# Reading mutations in a nanobody against a peptidase M15C domain

The target is a peptidase M15C domain-containing protein from a Xanthomonadales bacterium.

Target sequence: MTLRQKQSKFASMTALLIQVAYEQGYEMTIGDVWARSGHIRGSFHYKKLAIDLNLFKNGKYLKGTKAHELLGLFWESIGGTWGGRWQDGNHYSYGE

Starting nanobody: EVQLVESGGGLVQAGGSLRLSCVASGITFDDLNLAWYRQPPGNERDWVATIIDYATVTADSVKGRFTVSRDNAKNTLYLQMNSLEPEDTATYYCWDPRRLIWGQGTLVTVSS

Predicted structure:
């Protein structure tokens, strides 16, 4: 796959993740999607293959990797990489 | 120890139906996220469907034809496949993303 094709696949996967989150009773805001700095070297944010998502339930901001676990495992189930494996639980990416 | 065993594959004519089973052991279904994948001959594994908590999500390519369900008493995930097409020919795998465990797979062959 070309980089543009990976970005298109990532966008489709992200739409599904957000839809699933709302179906499960969550709400979200979108954090970093594309960045020129402020992330580790090689970050998928610089390739537009990563998104940071803030998670809310019943109006309450949910912090930490544990709060994202259900959605993180879902993301992994469809072929994504979830940052909770390295304690960055709001991070969702696609690719190597 | 977690183990996933798929069954129910076989040869079927186009337009036919099959039901696949994935029996999970060593886990409780209330913390279970399981997915169905398929690997067509000579191709990569493709996501088919996921159960998340008590809801299901399916890939667009099989939406309306494939249905996922589970039986908590039997610790079993099902994939009901209807209106099968030759491109559905693949080895079907059960996948546990929490534990990074694949089942051994069950072969489905759809003849034209």
């Amino acid at each position: 796959m070309t980089l543009r094709q990976k970005q298109s696949k990532f966008a489709s996967m992200t739409a599904l993740l957000i839809q699933v989150a709302y179906e499960q009773g969550y709400e979200m805001t979108i954090g970093d999607v594309w960045a020129r700095s402020g992330h580790i070297r090689g970050s998928f944010h610089y390739k537009k293959l990563a998104i940071d998502l803030n998670l809310f339930k019943n109006g309450k901001y949910l912090k930490g990797t544990k709060a994202h676990e259900l959605l993180g495992l879902f993301w992994e189930s469809i072929g994504g990489t979830w940052g909770g494996r390295w304690q960055d639980g709001n991070h969702y990416s696609y690719g190597e | 120890e977690v183990q996933l065993v798929e069954s129910g594959g076989g040869l079927v004519q186009a337009g036919g139906s099959l039901r696949l089973s994935c029996v999970a052991s060593g886990i409780t279904f209330d913390d279970l996220n399981l997915a169905w994948y398929r690997q067509p001959p000579g191709n990569e594994r493709d996501w088919v469907a996921t159960i998340i908590d008590y809801a299901t999500v399916t890939a667009d390519s099989v939406k309306g034809r494939f249905t996922v369900s589970r039986d908590n008493a039997k610790n079993t995930l099902y994939l009901q496949m209807n209106s099968l097409e030759p491109e559905d020919t693949a080895t079907y795998y059960c996948w546990d993303p929490r534990r990074l465990i694949w089942g051994q797979g069950t072969l489905v062959t759809v003849s034209s």

The site is largely helical. On the target, Leu16, Leu70, Leu73, Phe74 and Ile78 offer hydrophobic surface, alongside polar Ser77 and charged Glu69, Glu76 and Arg85. The nanobody meets it with all three CDR loops and with framework residues Tyr37 and Trp47.

Every structure and binding outcome here is a prediction, with no experiment behind it. Numbering is sequential along each chain. All mutations are in the nanobody, and each mutant is compared with the baseline, the best design so far.

## I52L and L100R

Q: Are I52L and L100R likely to strengthen binding?

A: Yes, likely. In CDR2, Leu52 rests on the target's Leu70 and Phe74, as isoleucine did. In CDR3, Leu100 only grazed target Arg85, whereas Arg100 forms a salt bridge with Glu76. That pairing may outweigh the nearby positive charge of Arg85 and the nanobody's lost Asn33 packing on target Leu73, though neither mutation is tested alone. Both enter the baseline.

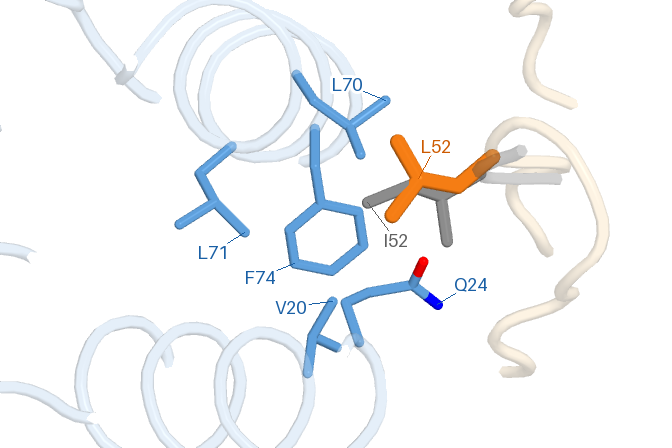
I52L near target Leu70 and Phe74, with the old side chain gray, the new one orange and target residues blue. These views use one predicted model apiece and draw its polar contacts as dashes; the text follows the consensus of the predictions, so the two can differ.

## D31E, Y54E, V57A and P97I

Q: If we make D31E, Y54E, V57A and P97I, do we lose affinity?

A: Yes, predicted affinity falls sharply. Shrinking CDR2's Val57 to alanine keeps target Phe74 but gives up Leu16 and Val20, a plausible cost. Ile97 trades proline's packing on target Glu76 for Leu73. Position 31 stays clear of the target, and Glu54 merely brushes its Gln24. The baseline stands.

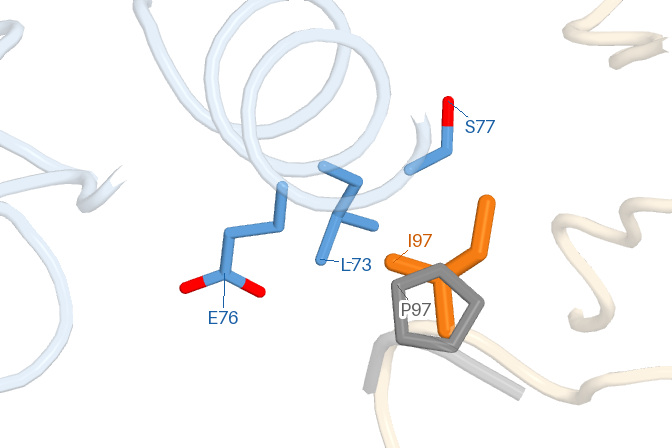
P97I beside target Leu73, Glu76 and Ser77.

## N33F and R100K

Q: Should I prioritize N33F with R100K when choosing binders to make?

A: There is no particular reason to; predicted binding is about the same. CDR1's Asn33 hardly reached target Leu73, while Phe33 lies against Leu70, Leu73 and Phe74. Lys100 preserves the salt bridge to target Glu76. The added contact brings no net gain, and neither mutation is kept.

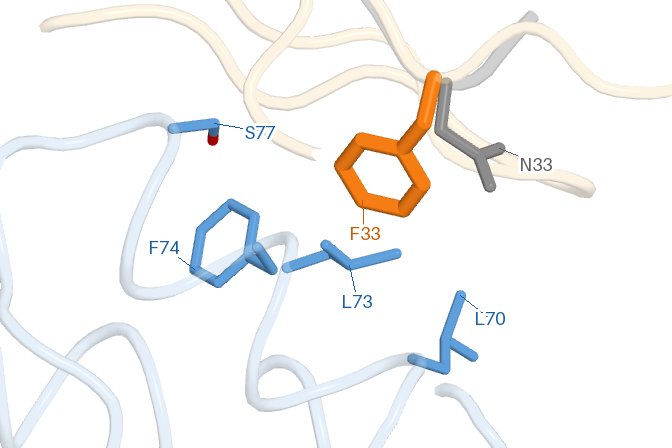
N33F with target Leu70, Leu73, Phe74 and Ser77.

## A35T and R98D

Q: Is the A35T, R98D mutant affinity-enhancing, affinity-reducing or neutral?

A: Affinity-reducing, by prediction. Thr35 presses more closely on target Ser77. CDR3's Asp98 bridges to target Arg85, but surrenders arginine's Glu69 salt bridge, Leu73 packing and backbone hydrogen bond to Arg85. The nanobody's Tyr37, Val57 and Pro97 also lose contacts, although Trp47 gains target Phe74. The new charge pair apparently cannot cover the losses, so the baseline stays.

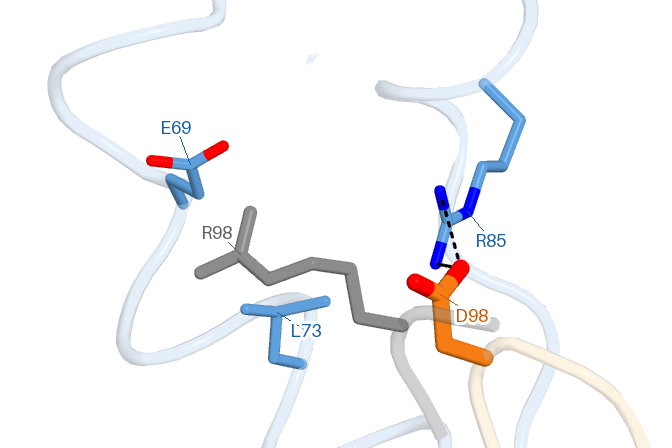
R98D with target Glu69, Leu73 and Arg85.

## T50W and R98Y

Q: Is the T50W, R98Y mutant a poorer binder than the baseline?

A: Yes, it is predicted to be far poorer, and it has no reliable docked structure. In the baseline, CDR2's Thr50 sits against target Phe74 and Ser77 and hydrogen-bonds to the serine. Tryptophan may be too large there, but Arg98's salt bridge is removed too. Both mutations are dropped.

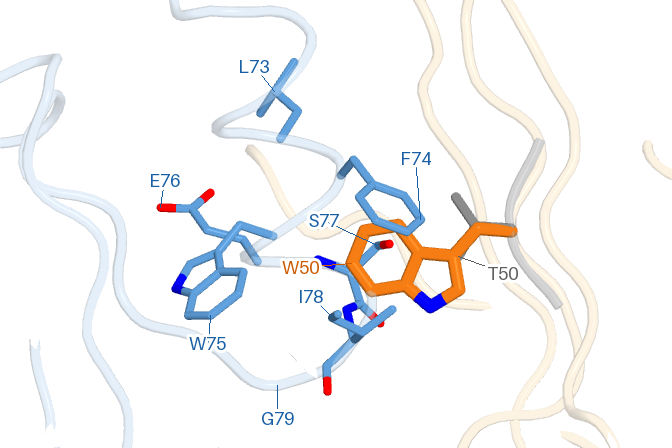
T50W laid onto the baseline's pose, near target Phe74, Ser77 and Ile78.

## T50F and V57L

Q: Do T50F and V57L leave binding increased, decreased or unchanged?

A: Greatly decreased, in the prediction, again without a trustworthy pose. Phenylalanine lacks Thr50's hydroxyl for bonding to target Ser77, and leucine enlarges a residue already touching target Leu16, Val20 and Phe74. Crowding is a reasonable guess. The baseline is unchanged.

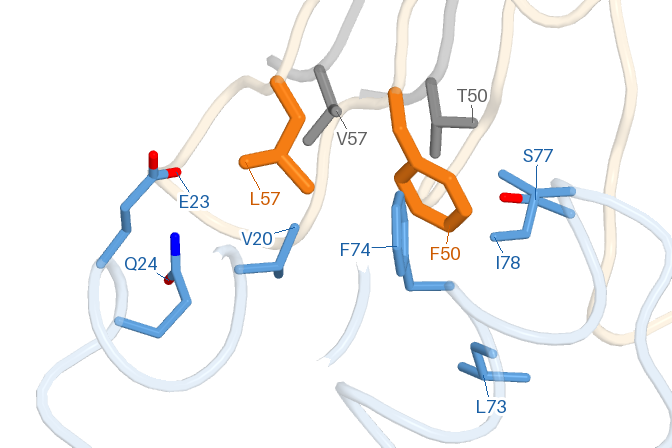
T50F and V57L with target Val20, Phe74, Ser77 and Ile78.

## L52F, V57I, W95V and P97F

Q: Are L52F, V57I, W95V and P97F likely to strengthen binding?

A: No, they probably weaken it greatly. Phe52 extends its reach to target Val20 and Gln24, and Ile57 keeps valine's partners. In CDR3, Val95 loses tryptophan's faint touch on target Glu76 and Ser77, and Phe97 lets go of Glu76. These contacts do not readily explain so large a drop. None is kept.

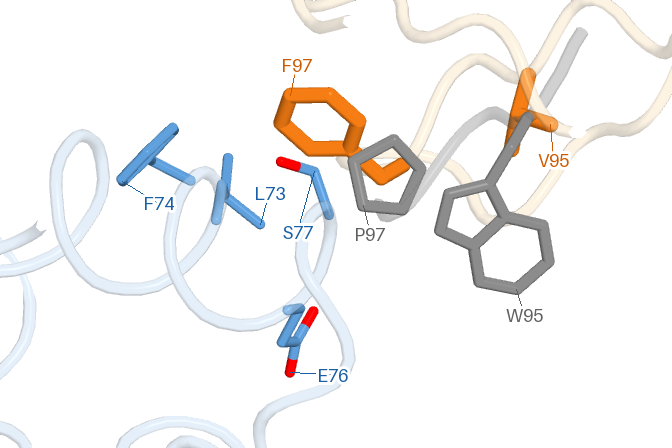
P97F and W95V with target Leu73, Phe74, Glu76 and Ser77.

## T50K, L52F, D53H and P97I

Q: If we make T50K, L52F, D53H and P97I, do we lose affinity?

A: Yes, computed affinity falls steeply, and the nanobody cannot be placed with confidence. Lys50 would put a long, charged chain where threonine fits against target Phe74 and Ser77. That is a plausible cause, though Phe52 adds bulk and positions 53 and 97 change as well. The baseline holds.

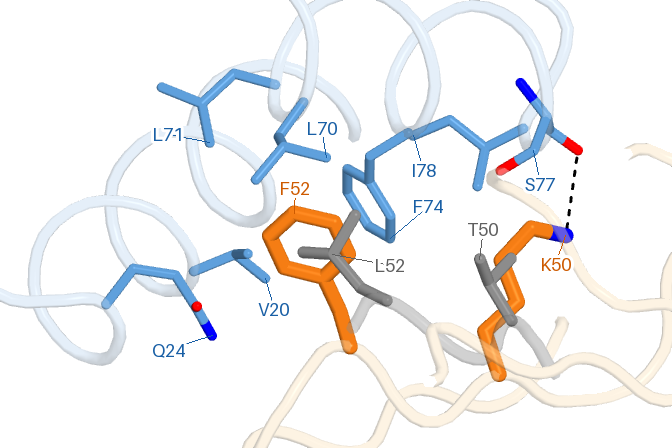
L52F and T50K with target Leu70, Phe74 and Ser77.

## A55L and R98Y

Q: Should I prioritize A55L with R98Y?

A: Yes; predicted binding rises. CDR2's Ala55 scarcely met target Gln24, whereas leucine nestles against Val20, Gln24 and Leu70. Tyr98 leans on target Arg85, giving up arginine's Glu69 salt bridge and Leu73 packing. Elsewhere, Leu52 gains target Leu73, Val57 loses Leu16, and Arg100 loses its Glu76 bridge.

Added hydrophobic burial may pay for the lost charge pairs. Tyr98 is evidently acceptable here, which points suspicion at Trp50 in the earlier pairing. Both mutations join the baseline.

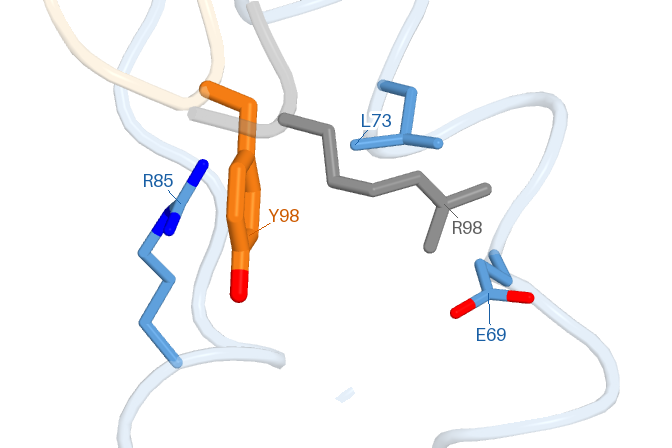
R98Y with target Glu69, Leu73 and Arg85.

## Y54K and P97Y

Q: Is the Y54K, P97Y mutant affinity-enhancing, affinity-reducing or neutral?

A: Roughly neutral, as modelled. Lys54 loses the hydrogen bond that Tyr54 now makes to target Gln24, and Tyr37 loses its bond to the target's Gly79 backbone. Tyr97 covers target Glu76 and Ser77, as proline did. Either those bonds matter little or the tyrosine compensates. The baseline stays.

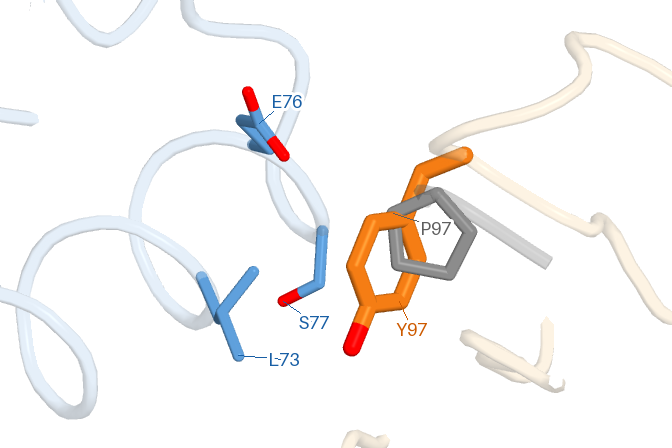
P97Y beside target Leu73, Glu76 and Ser77.

## L55F and P97D

Q: Is the L55F, P97D mutant a poorer binder than the baseline?

A: Yes, it is expected to be much poorer. Phe55 retains leucine's partners, target Val20, Gln24 and Leu70. Asp97 gains a hydrogen bond to the target's Ser77 backbone but sets a negative charge beside Glu76. Repulsion is a likely contributor, though a poor fit of the ring at 55 remains possible. Neither is kept.

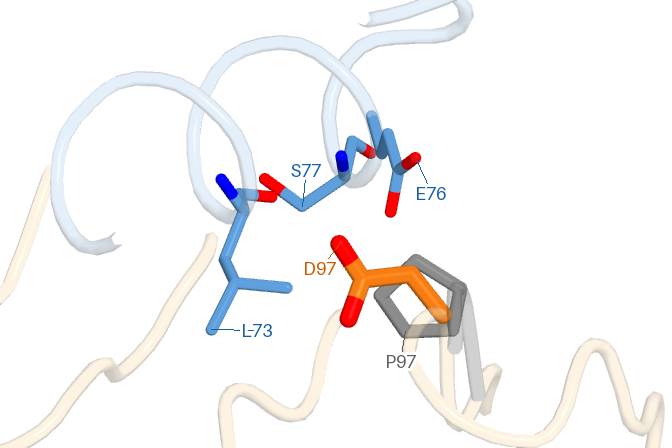
P97D beside target Leu73, Glu76 and Ser77.

## A35V and L55K

Q: Do A35V and L55K leave binding increased, decreased or unchanged?

A: Predicted binding is sharply decreased, and no dependable pose emerges. Lys55 would bring charge to the patch around target Val20 and Leu70 that leucine covers. Val35 adds bulk near target Ser77, as Thr35 did. Either could be responsible, and the baseline stands.

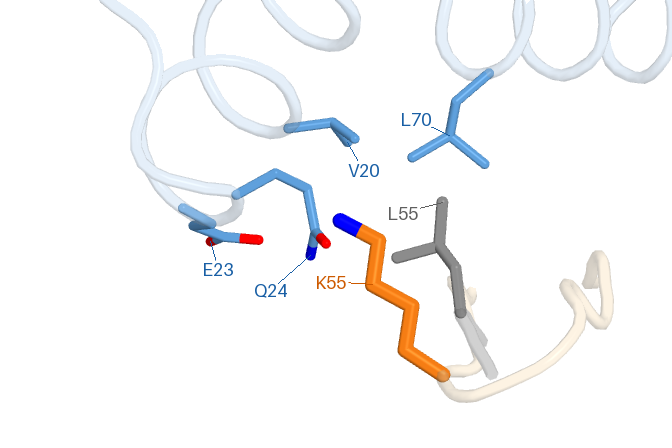
L55K laid onto the baseline's pose, with target Val20, Glu23, Gln24 and Leu70.

## N33S, L34M, T56I and P97I

Q: Are N33S, L34M, T56I and P97I likely to strengthen binding?

A: Yes, likely. Ile97 keeps proline's packing on target Glu76 and Ser77, adding Leu73 and a backbone hydrogen bond to Arg85. Tyr98 now reaches target Leu73, and Arg100 recovers its Glu76 salt bridge. Ser33 only skims target Leu73, while positions 34 and 56 make no lasting contact.

A better-seated CDR3 may explain the gain, but Ile97 also appears in two much weaker mutants, so its company seems to matter. All four mutations enter the baseline.

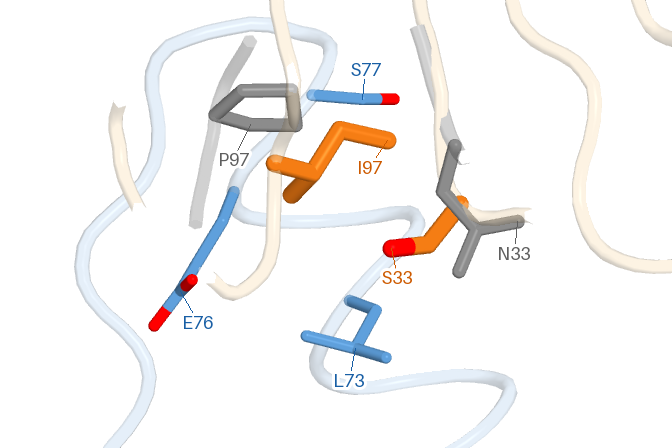
P97I and N33S with target Leu73, Glu76 and Ser77.

## V57I and R100L

Q: If we make V57I and R100L, do we lose affinity?

A: Yes, modelled affinity falls a long way. Ile57 adds target Val20 to its Phe74 contact. Leu100 rests on target Arg85 but cannot pair with Glu76. The missing bridge may hurt, although every mutant that alters Val57 has also fared worse. The baseline is retained.

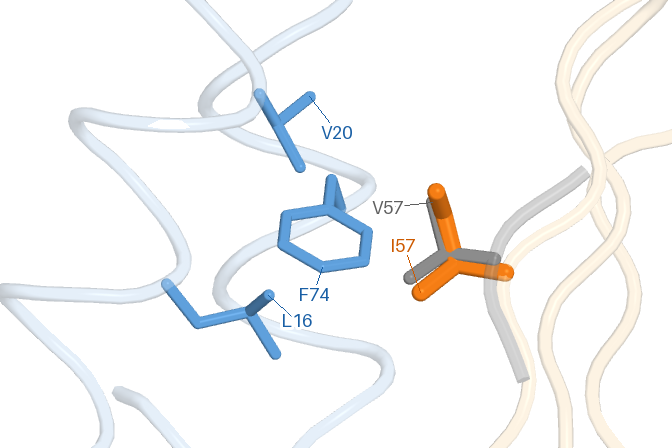
V57I with target Leu16, Val20 and Phe74.

## L52E and Y98F

Q: Should I prioritize L52E with Y98F?

A: No; predicted binding falls heavily, leaving no credible pose. Leu52 lies among target Leu70, Leu73 and Phe74, where a glutamate would shed water without a positive partner. That seems a greater insult than removing Tyr98's hydroxyl, though the two are not separated. Both are dropped.

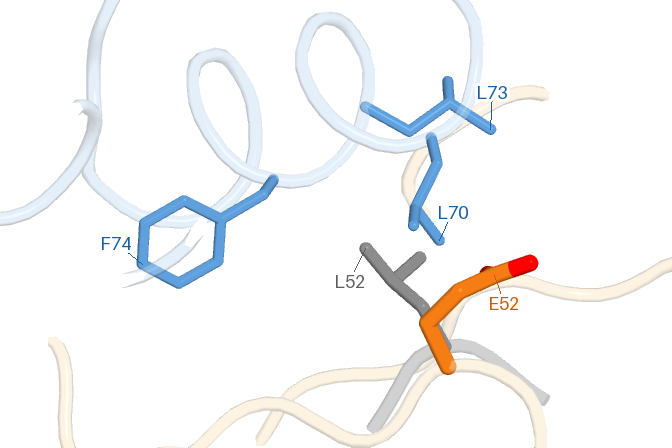
L52E laid onto the baseline's pose, with target Leu70, Leu73 and Phe74.

## L52N and R100S

Q: Is the L52N, R100S mutant affinity-enhancing, affinity-reducing or neutral?

A: Strongly affinity-reducing, by prediction. Polar Asn52 withdraws from target Leu73 and Phe74 and just grazes Leu70. Short, uncharged Ser100 loses the bridge to target Glu76. Tyr54 settles onto target Leu70, apparently too little to compensate. The baseline stays.

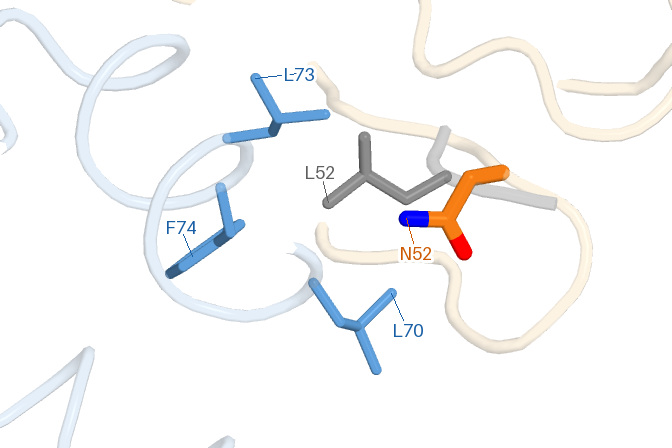
L52N with target Leu70, Leu73 and Phe74.

## V57A and T58Y

Q: Is the V57A, T58Y mutant a poorer binder than the baseline?

A: Yes, it is predicted to be poorer. Ala57 still touches target Phe74, Leu55 now does too, and position 58 stays off the interface. The contacts leave the decline unexplained, though alanine would bury less surface than valine. Neither mutation is kept.

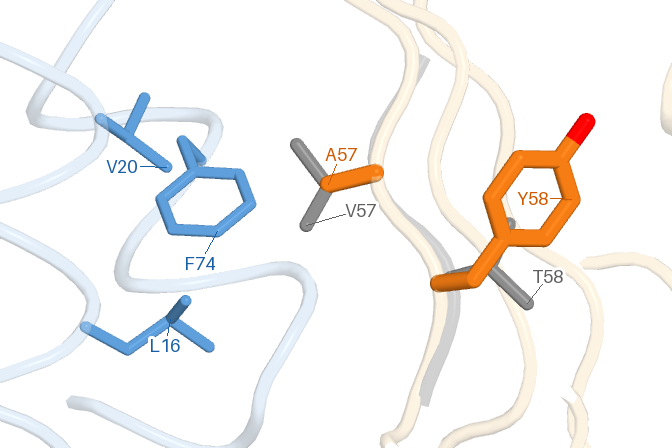
V57A and T58Y with target Leu16, Val20 and Phe74.

## What this target wants

The best design carries N33S, L34M, I52L, A55L, T56I, P97I, R98Y and L100R. It is predicted to bind far better than the starting nanobody, with a confidently modelled interface.

Best sequence: EVQLVESGGGLVQAGGSLRLSCVASGITFDDLSMAWYRQPPGNERDWVATILDYLIVTADSVKGRFTVSRDNAKNTLYLQMNSLEPEDTATYYCWDIYRRIWGQGTLVTVSS

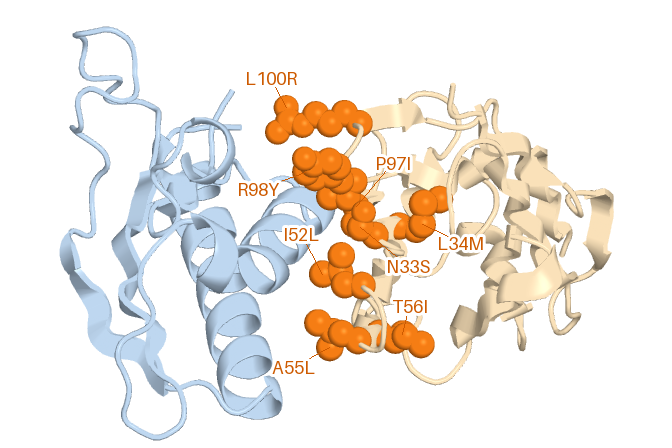
The whole final complex, with the target pale blue, the nanobody pale orange and side chains that differ from the start as orange spheres.

Because mutations come in groups, preferences at single positions are inferences. The predictions favor medium-sized aliphatic side chains in CDR2: leucine at 52 over target Leu70, Leu73 and Phe74, leucine at 55 toward Val20 and Gln24, and valine at 57 against Phe74. Small, hydroxyl-bearing Thr50 pairs with target Ser77. Throughout the baselines, framework Tyr37 also holds target Ser77, while Trp47 covers Leu16 and Ile78.

In CDR3, they favor uncharged packing residues at 97 and 98, here isoleucine and tyrosine, whose backbones hydrogen-bond to target Arg85. At 100 they favor a long, positive side chain that can reach target Glu76.

They disfavor bulky or charged residues at 50, polar or aromatic replacements at 52, lysine or phenylalanine at 55, a negative charge at 97, enlarging Ala35 and replacing Val57. Across these predictions, fit and matching chemistry appear to matter more than simply touching more of the target.